# Mutating a minibinder against a Holliday junction resolvase

The target was a Holliday junction resolvase from *Streptomyces*.

Target sequence: MTRGGLKKSQAQEKALAAKYQGVVNPGSGNGWLHKNDVRSARFSFEAKTTEKKSYSLRLDDLLKAERNALISGREMVFAVELGGRNWMVISQETFDTLLDA

Starting binder: EIEIDENTKMYIFIYDENGRLIDKIDAQRKEGMERAVSIISRRNPGIQSRLIYRLLKLLVRETYVSGKPQEVPLGSLKIVVEER

Predicted structure:
């Protein structure tokens, strides 16, 4: 990985943590409890960024991120940064709870 | 959503922090899933029951698809899902 690619990934995670009053999980999700990229009180974020205009969502990636969130008692958010903006993929169940709040 | 054969023998084992078996639950029964959620929820009051249910369903799916037992910690508990 180039330093430019690493910096972009770290910047995305840092911005998510700052915006949602969370913490970047160090390394590759150190410890058994905090395996996605960023955690807040309610949410566990997996974060992906690309210079491309599209991103291919894979079911296995979503399920892995969800398992990681659930074992820490959190909702999963799969944050895909496209065009300099984060697009949040969440389960329908999680979305329904946000409507109720 | 995964369709699991109704004749599949799928169990949820709940262990405490000392490795003692708290319960063995038939995951193919609705009452079994509700019981598992209740036991785990009482020991993890900061985690919504809805999320515990989602975790159990996911582990059952992964066990069925992979053919291998799935094991996760949750709070002080260890949860094992296994096809017997």
């Amino acid at each position: 990985m180039t330093r430019g690619g690493l910096k972009k990934s770290q910047a995305q995670e840092k911005a998510l943590a700052a915006k949602y009053q969370g913490v970047v999980n160090p390394g590759s999700g150190n410890g058994w409890l905090h395996k996605n990229d960023v955690r807040s009180a309610r949410f566990s974020f997996e974060a992906k960024t690309t210079e491309k205009k599209s991103y291919s969502l894979r079911l296995d990636d979503l399920l892995k991120a969800e398992r990681n969130a659930l074992i820490s008692g959190r909702e999963m958010v799969f944050a895909v940064e496209l065009g300099g903006r984060n697009w949040m993929v969440i389960s329908q169940e999680t979305f329904d709870t946000l409507l109720d709040a | 959503e995964i369709e699991i054969d109704e004749n599949t023998k799928m169990y949820i084992f709940i262990y405490d922090e000392n490795g003692r078996l708290i319960d063995k639950i038939d995951a193919q029964r609705k009452e079994g899933m509700e019981r598992a959620v209740s036991i785990i929820s009482r020991r993890n009051p900061g985690i919504q029951s809805r999320l515990i249910y989602r975790l159990l369903k996911l582990l059952v799916r992964e066990t069925y698809v992979s053919g291998k037992p799935q094991e996760v910690p949750l709070g002080s508990l260890k949860i094992v899902v296994e096809e017997r």

All structures and outcomes here were predicted by computer, and none was measured experimentally.

## Mutant 1

Think of phenylalanine 13 to tyrosine as a neutral mutation for predicted binding. Neither ring, on the binder's first strand, made steady contact with the target. The starting design remained the template, the best design so far and the basis for the next mutant.

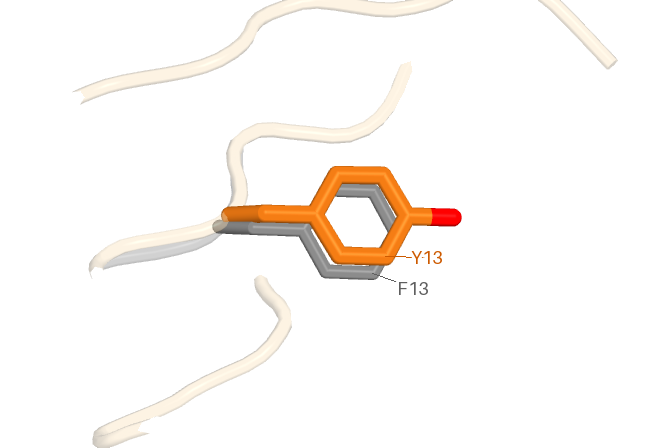
Phenylalanine 13 to tyrosine, with the old side chain gray and the new one orange; target residues, blue in close-ups, are too distant to appear here. The close-ups each come from a single predicted structure, whose polar contacts are dashed; some don't hold up in repeat predictions, and the text doesn't count them.

## Mutant 2

Glutamate 62 to methionine and leucine 74 to valine, applied together, yielded a tighter predicted binder. On helix 2, Glu62 had formed a salt bridge with target Arg67, which methionine only grazed. On strand 3, the shorter Val74 kept just a light touch on target Ile71.

Binder Gln70 lost its hydrogen bond to target Arg67, while binder Leu59 and Val72 now packed against that arginine. Covering its hydrocarbon stem may have been worth more than pairing its charge, though neither mutation was tested alone. This mutant became the template.

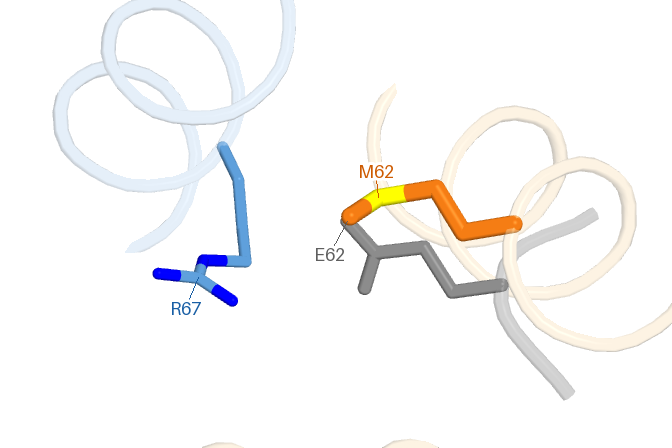
Glutamate 62 to methionine, beside target Arg67.

## Mutant 3

Following arginine 54 to histidine and valine 72 to glutamate, predicted binding was greatly reduced. In the template, Arg54 on helix 2 formed salt bridges with target Glu66 and Glu75, hydrogen-bonded to target Ser91 and Thr94, and lay against target Leu70. Histidine, shorter and mostly uncharged, merely rested on target Leu70 and Glu93. On strand 3, Glu72 gained a salt bridge to target Arg67, apparently too little compensation. The template was kept.

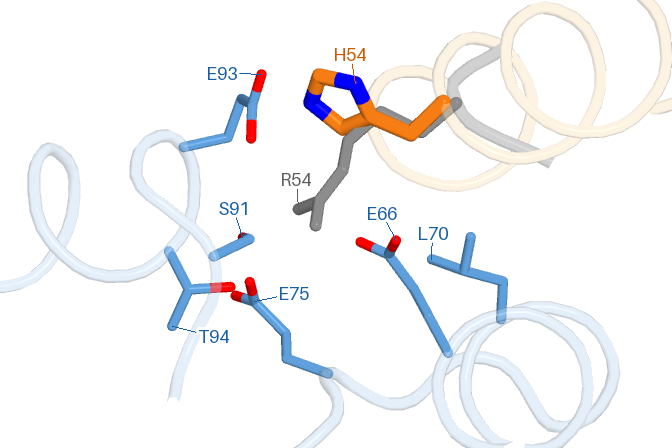
Arginine 54 to histidine, among target Glu66, Leu70, Glu75, Ser91, Glu93 and Thr94.

## Mutant 4

After isoleucine 47 to serine, arginine 50 to serine and arginine 54 to histidine, the modelled complex showed severely impaired binding. The binder's loop residue 47 lost its contact with target Gly73, and position 50 on helix 2 lost its salt bridge to target Glu75. His54 hydrogen-bonded to target Glu66 but formed no salt bridge. Removing both arginines probably left this acidic patch poorly matched, and the mutations were dropped.

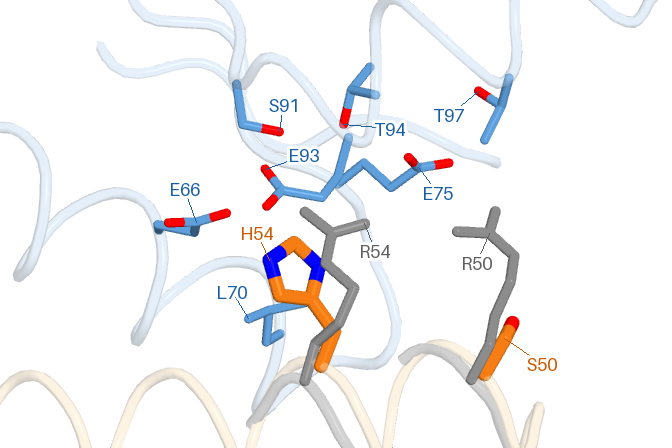
Arginine 54 to histidine and arginine 50 to serine, near target Glu66, Glu75, Glu93 and Thr97.

## Mutant 5

It seemed that isoleucine 47 to tyrosine, arginine 54 to histidine and leucine 55 to isoleucine, placed in the template, were highly unfavorable to predicted binding. The binder could not be positioned reliably, so its new contacts were unknown. Losing Arg54 was a likely contributor, though binder Leu55 had also covered target Leu70 and Ile71. The template stood.

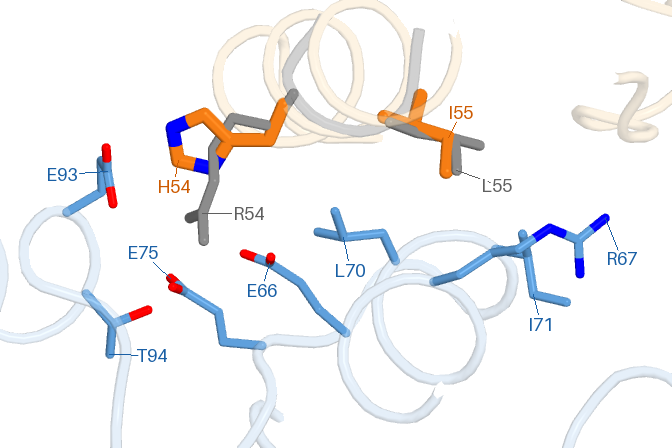
Arginine 54 to histidine and leucine 55 to isoleucine, near target Glu66, Leu70, Ile71 and Glu75.

## Mutant 6

The modelled interface after arginine 61 to leucine, proline 73 to glutamine and arginine 84 to glutamine was plausibly more stable. On helix 2, Leu61 brushed target Leu63, where arginine had made no lasting contact. Binder Met62 now packed against that leucine too, and binder Leu51 reached target Glu75.

Gln73, like the proline before it, only skimmed target Ile71, and the binder's terminal position 84 stayed out of contact. A better hydrophobic patch might explain the gain, but no single mutation could be credited. All three entered the template.

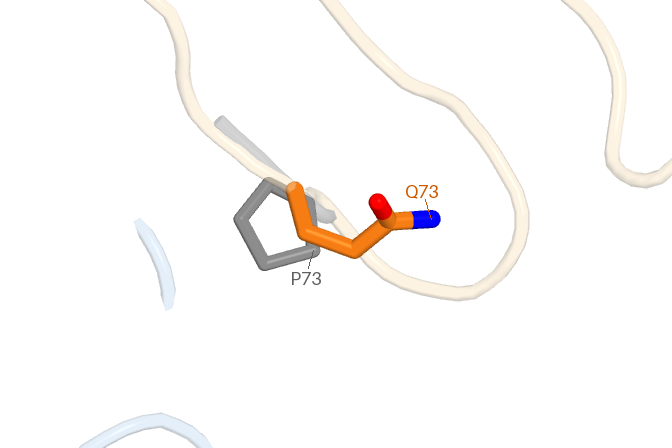
Proline 73 to glutamine, with no target residue near enough to draw.

## Mutant 7

Think of leucine 58 to arginine with valine 74 to isoleucine as a major downgrade to predicted binding. Leu58 on helix 2 had nestled against target Leu63, Glu66 and Arg67, and Val74 against target Ile71. The mutant had no dependable docked structure, so repulsion between the new arginine and target Arg67 was only a possibility. Neither mutation was kept.

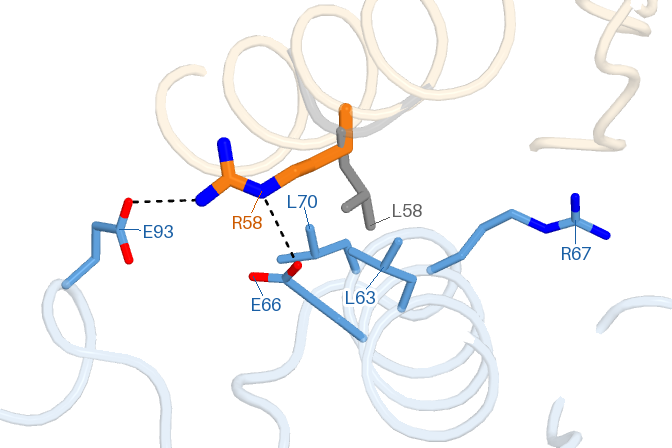
Leucine 58 to arginine, among target Leu63, Glu66, Arg67, Leu70 and Glu93.

## Mutant 8

Isoleucine 25 to valine, isoleucine 40 to valine and leucine 58 to alanine yielded a looser predicted binder. Binder positions 25, on strand 2, and 40, on helix 1, lay outside the interface. Ala58 scarcely reached target Glu66 and gave up the rest of leucine's packing. That loss was the likeliest cause, although the valines might have affected the fold. The template was unchanged.

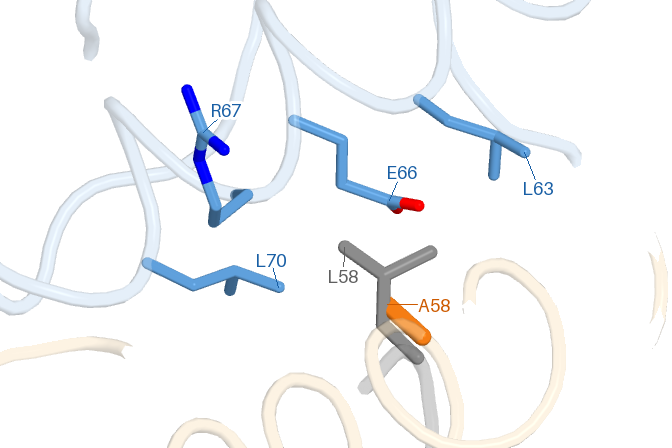
Leucine 58 to alanine, facing target Leu63, Glu66, Arg67 and Leu70.

## Mutant 9

Following methionine 62 to tyrosine, valine 72 to aspartate and glutamine 73 to leucine, computed binding was reduced. Tyr62 retained methionine's contact with target Leu63 but not with target Arg67. Asp72 added a salt bridge to that arginine, and Leu73 met target Trp32. As in mutant 3, new charge pairing with target Arg67 did not outweigh whatever was lost. The template stayed.

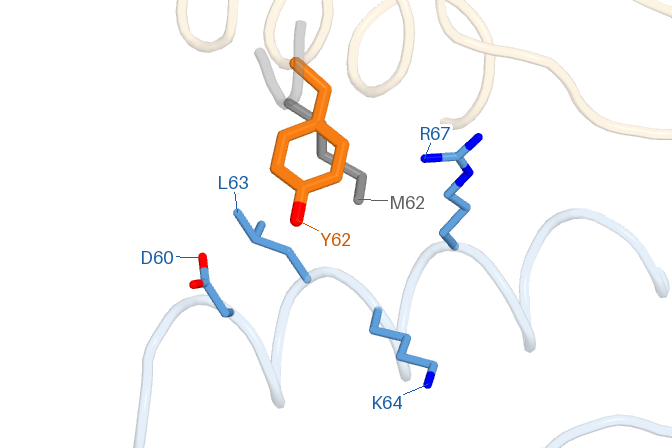
Methionine 62 to tyrosine, near target Asp60, Leu63, Lys64 and Arg67.

## Mutant 10

With isoleucine 47 to phenylalanine, arginine 54 to serine and valine 72 to tyrosine, the complex showed badly impaired predicted binding. No trustworthy arrangement of the two proteins emerged. Serine could hardly replace Arg54's reach or charge, and the new rings may have crowded target Gly73, Arg67 or Ile71. The mutant was set aside.

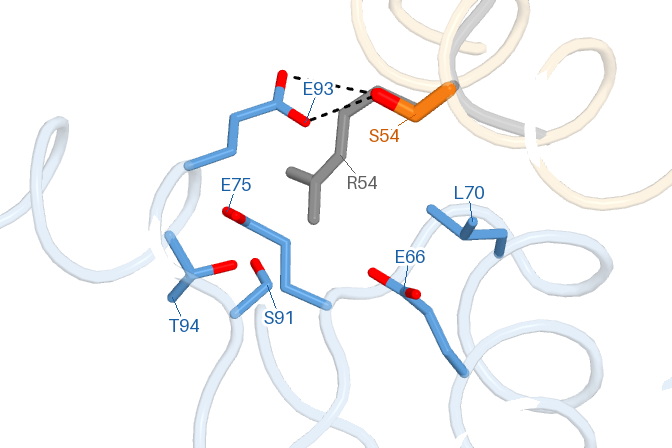
Arginine 54 to serine, with target Glu66, Leu70, Glu75, Ser91 and Thr94.

## Mutant 11

It seemed that arginine 54 to glutamate and leucine 61 to glutamate were strongly unfavorable to computed binding. The binder's placement was uncertain, but in the template's geometry Glu54 would face target Glu66 and Glu75, suggesting repulsion. Glu61 would also put a charge beside the target's hydrophobic Leu63. Neither was carried forward.

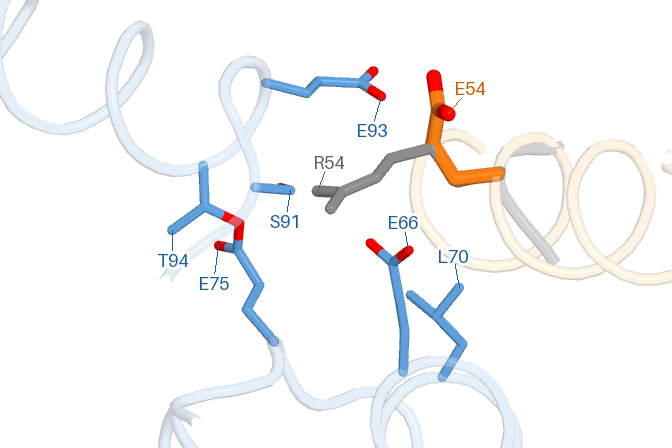
Arginine 54 to glutamate, laid onto the template's pose near target Glu66, Glu75 and Glu93.

## Mutant 12

The interface after glutamine 48 to arginine and leucine 51 to arginine was predicted to be far less stable. Binder loop position 48 made no steady contact either way. On helix 2, Arg51 kept leucine's packing against target Leu70, Gly73 and Arg74, adding a hydrogen bond to the Gly73 backbone and a salt bridge to target Glu75.

However, binder Arg50 lost its own bridge to that glutamate, and binder Arg54 lost its hydrogen bond to target Ser91. The new arginine may have competed with its neighbors. The template was retained.

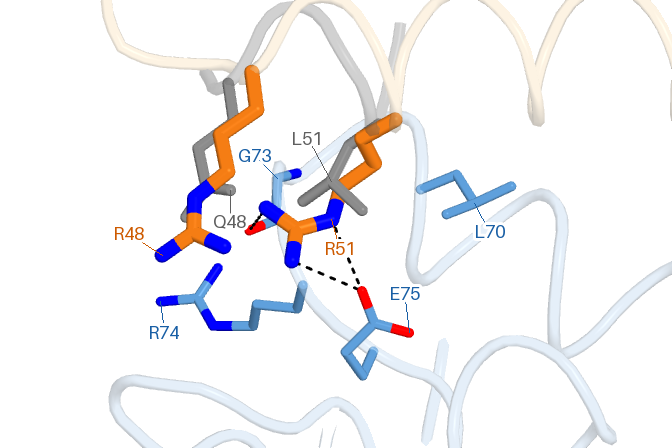
Leucine 51 to arginine and glutamine 48 to arginine, with target Leu70, Gly73, Arg74 and Glu75.

## Mutant 13

Think of arginine 54 to glutamate with methionine 62 to tyrosine as a steep downgrade to expected binding. The complex was too uncertain for contacts to be read. Reversing the charge opposite the target's acidic patch was the probable problem, perhaps compounded by losing Met62's packing against target Arg67. Both mutations were discarded.

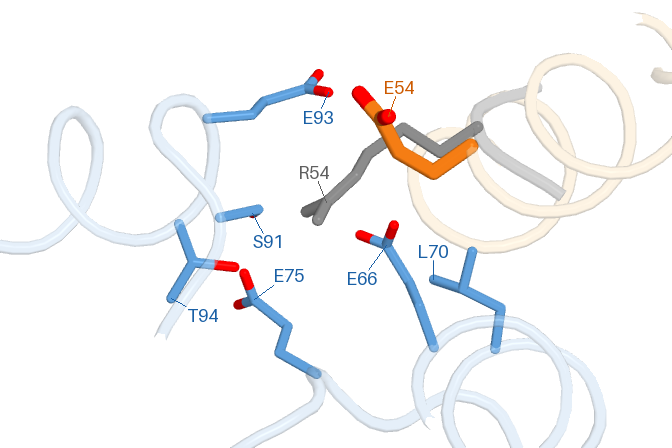
Arginine 54 to glutamate, superimposed on the template's pose beside target Glu66, Leu70 and Glu75.

## Mutant 14

Arginine 54 to valine, applied alone, yielded a much looser predicted binder. Valine still touched target Leu70, but the salt bridges to target Glu66 and Glu75 and the hydrogen bonds to target Ser91 and Thr94 were gone. This isolated position 54 and suggested that hydrophobic contact could not replace arginine's polar network. The template kept Arg54.

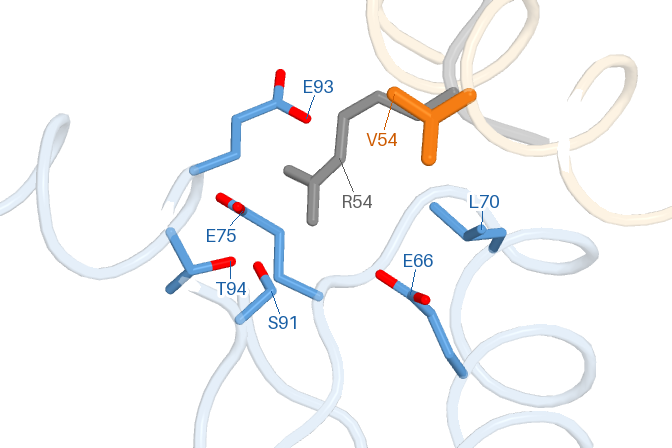
Arginine 54 to valine, among target Glu66, Leu70, Glu75, Ser91 and Thr94.

## Mutant 15

Following threonine 63 to valine, predicted binding was enhanced. Neither side chain at this helix 2 position steadily touched the target, and binder Leu58 even lost its contact with target Leu63, so the contacts did not explain the gain. Swapping a hydroxyl for a methyl may have suited the binder's own packing. This mutant became the template.

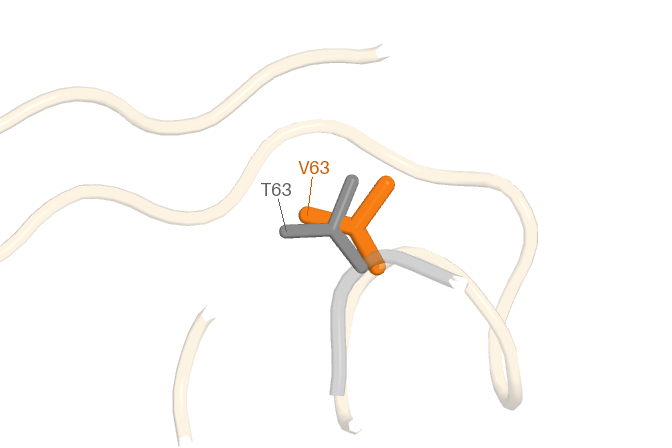
Threonine 63 to valine, with no target residue close enough to show.

## Mutant 16

After leucine 61 to glutamate and valine 74 to leucine, the modelled complex showed sharply impaired binding. Leu74 packed against target Ile71 as valine had. Glu61, however, lost leucine's light touch on target Leu63, and binder Met62 also came away from that residue. The charge may have disrupted this hydrophobic patch, although a cost from Leu74 could not be excluded. The template stood.

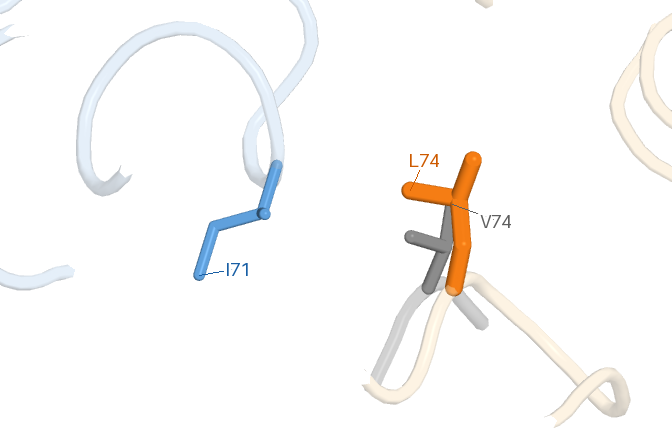
Valine 74 to leucine, beside target Ile71.

## The overall design

Mutant 15 was the best design, predicted to bind far better than the start. It carried glutamate 62 to methionine, leucine 74 to valine, arginine 61 to leucine, proline 73 to glutamine, arginine 84 to glutamine and threonine 63 to valine.

Final sequence: EIEIDENTKMYIFIYDENGRLIDKIDAQRKEGMERAVSIISRRNPGIQSRLIYRLLKLLVLMVYVSGKPQEVQVGSLKIVVEEQ

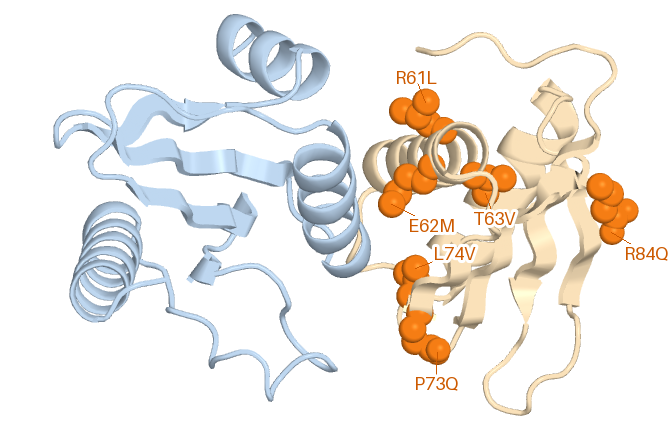
The final complex, with the target pale blue, the binder pale orange and side chains that differ from the start as orange spheres.

## What this target wants from a binder

Most clearly, the predictions favored arginine at binder position 54, long and positive enough to engage target Glu66, Glu75, Ser91 and Thr94. Every mutant that replaced it fared far worse. Binder Arg50 supported it at target Glu75.

Elsewhere they favored aliphatic side chains, though this evidence came from combined mutations. Binder Ile47 and Leu51 covered the target loop around Gly73. Binder Leu55, Leu58, Leu59, Met62, Val72 and Val74 lined the target helix bearing Leu63, Arg67, Leu70 and Ile71. The preferred design also had Leu61 at the rim and Val63 outside the interface.

The predictions argued against shrinking or charging binder Leu58, crowding extra arginines around binder Arg50, and placing glutamate at binder position 61. They also gave no reason to chase salt bridges to target Arg67, which the favored designs surrounded with nonpolar side chains.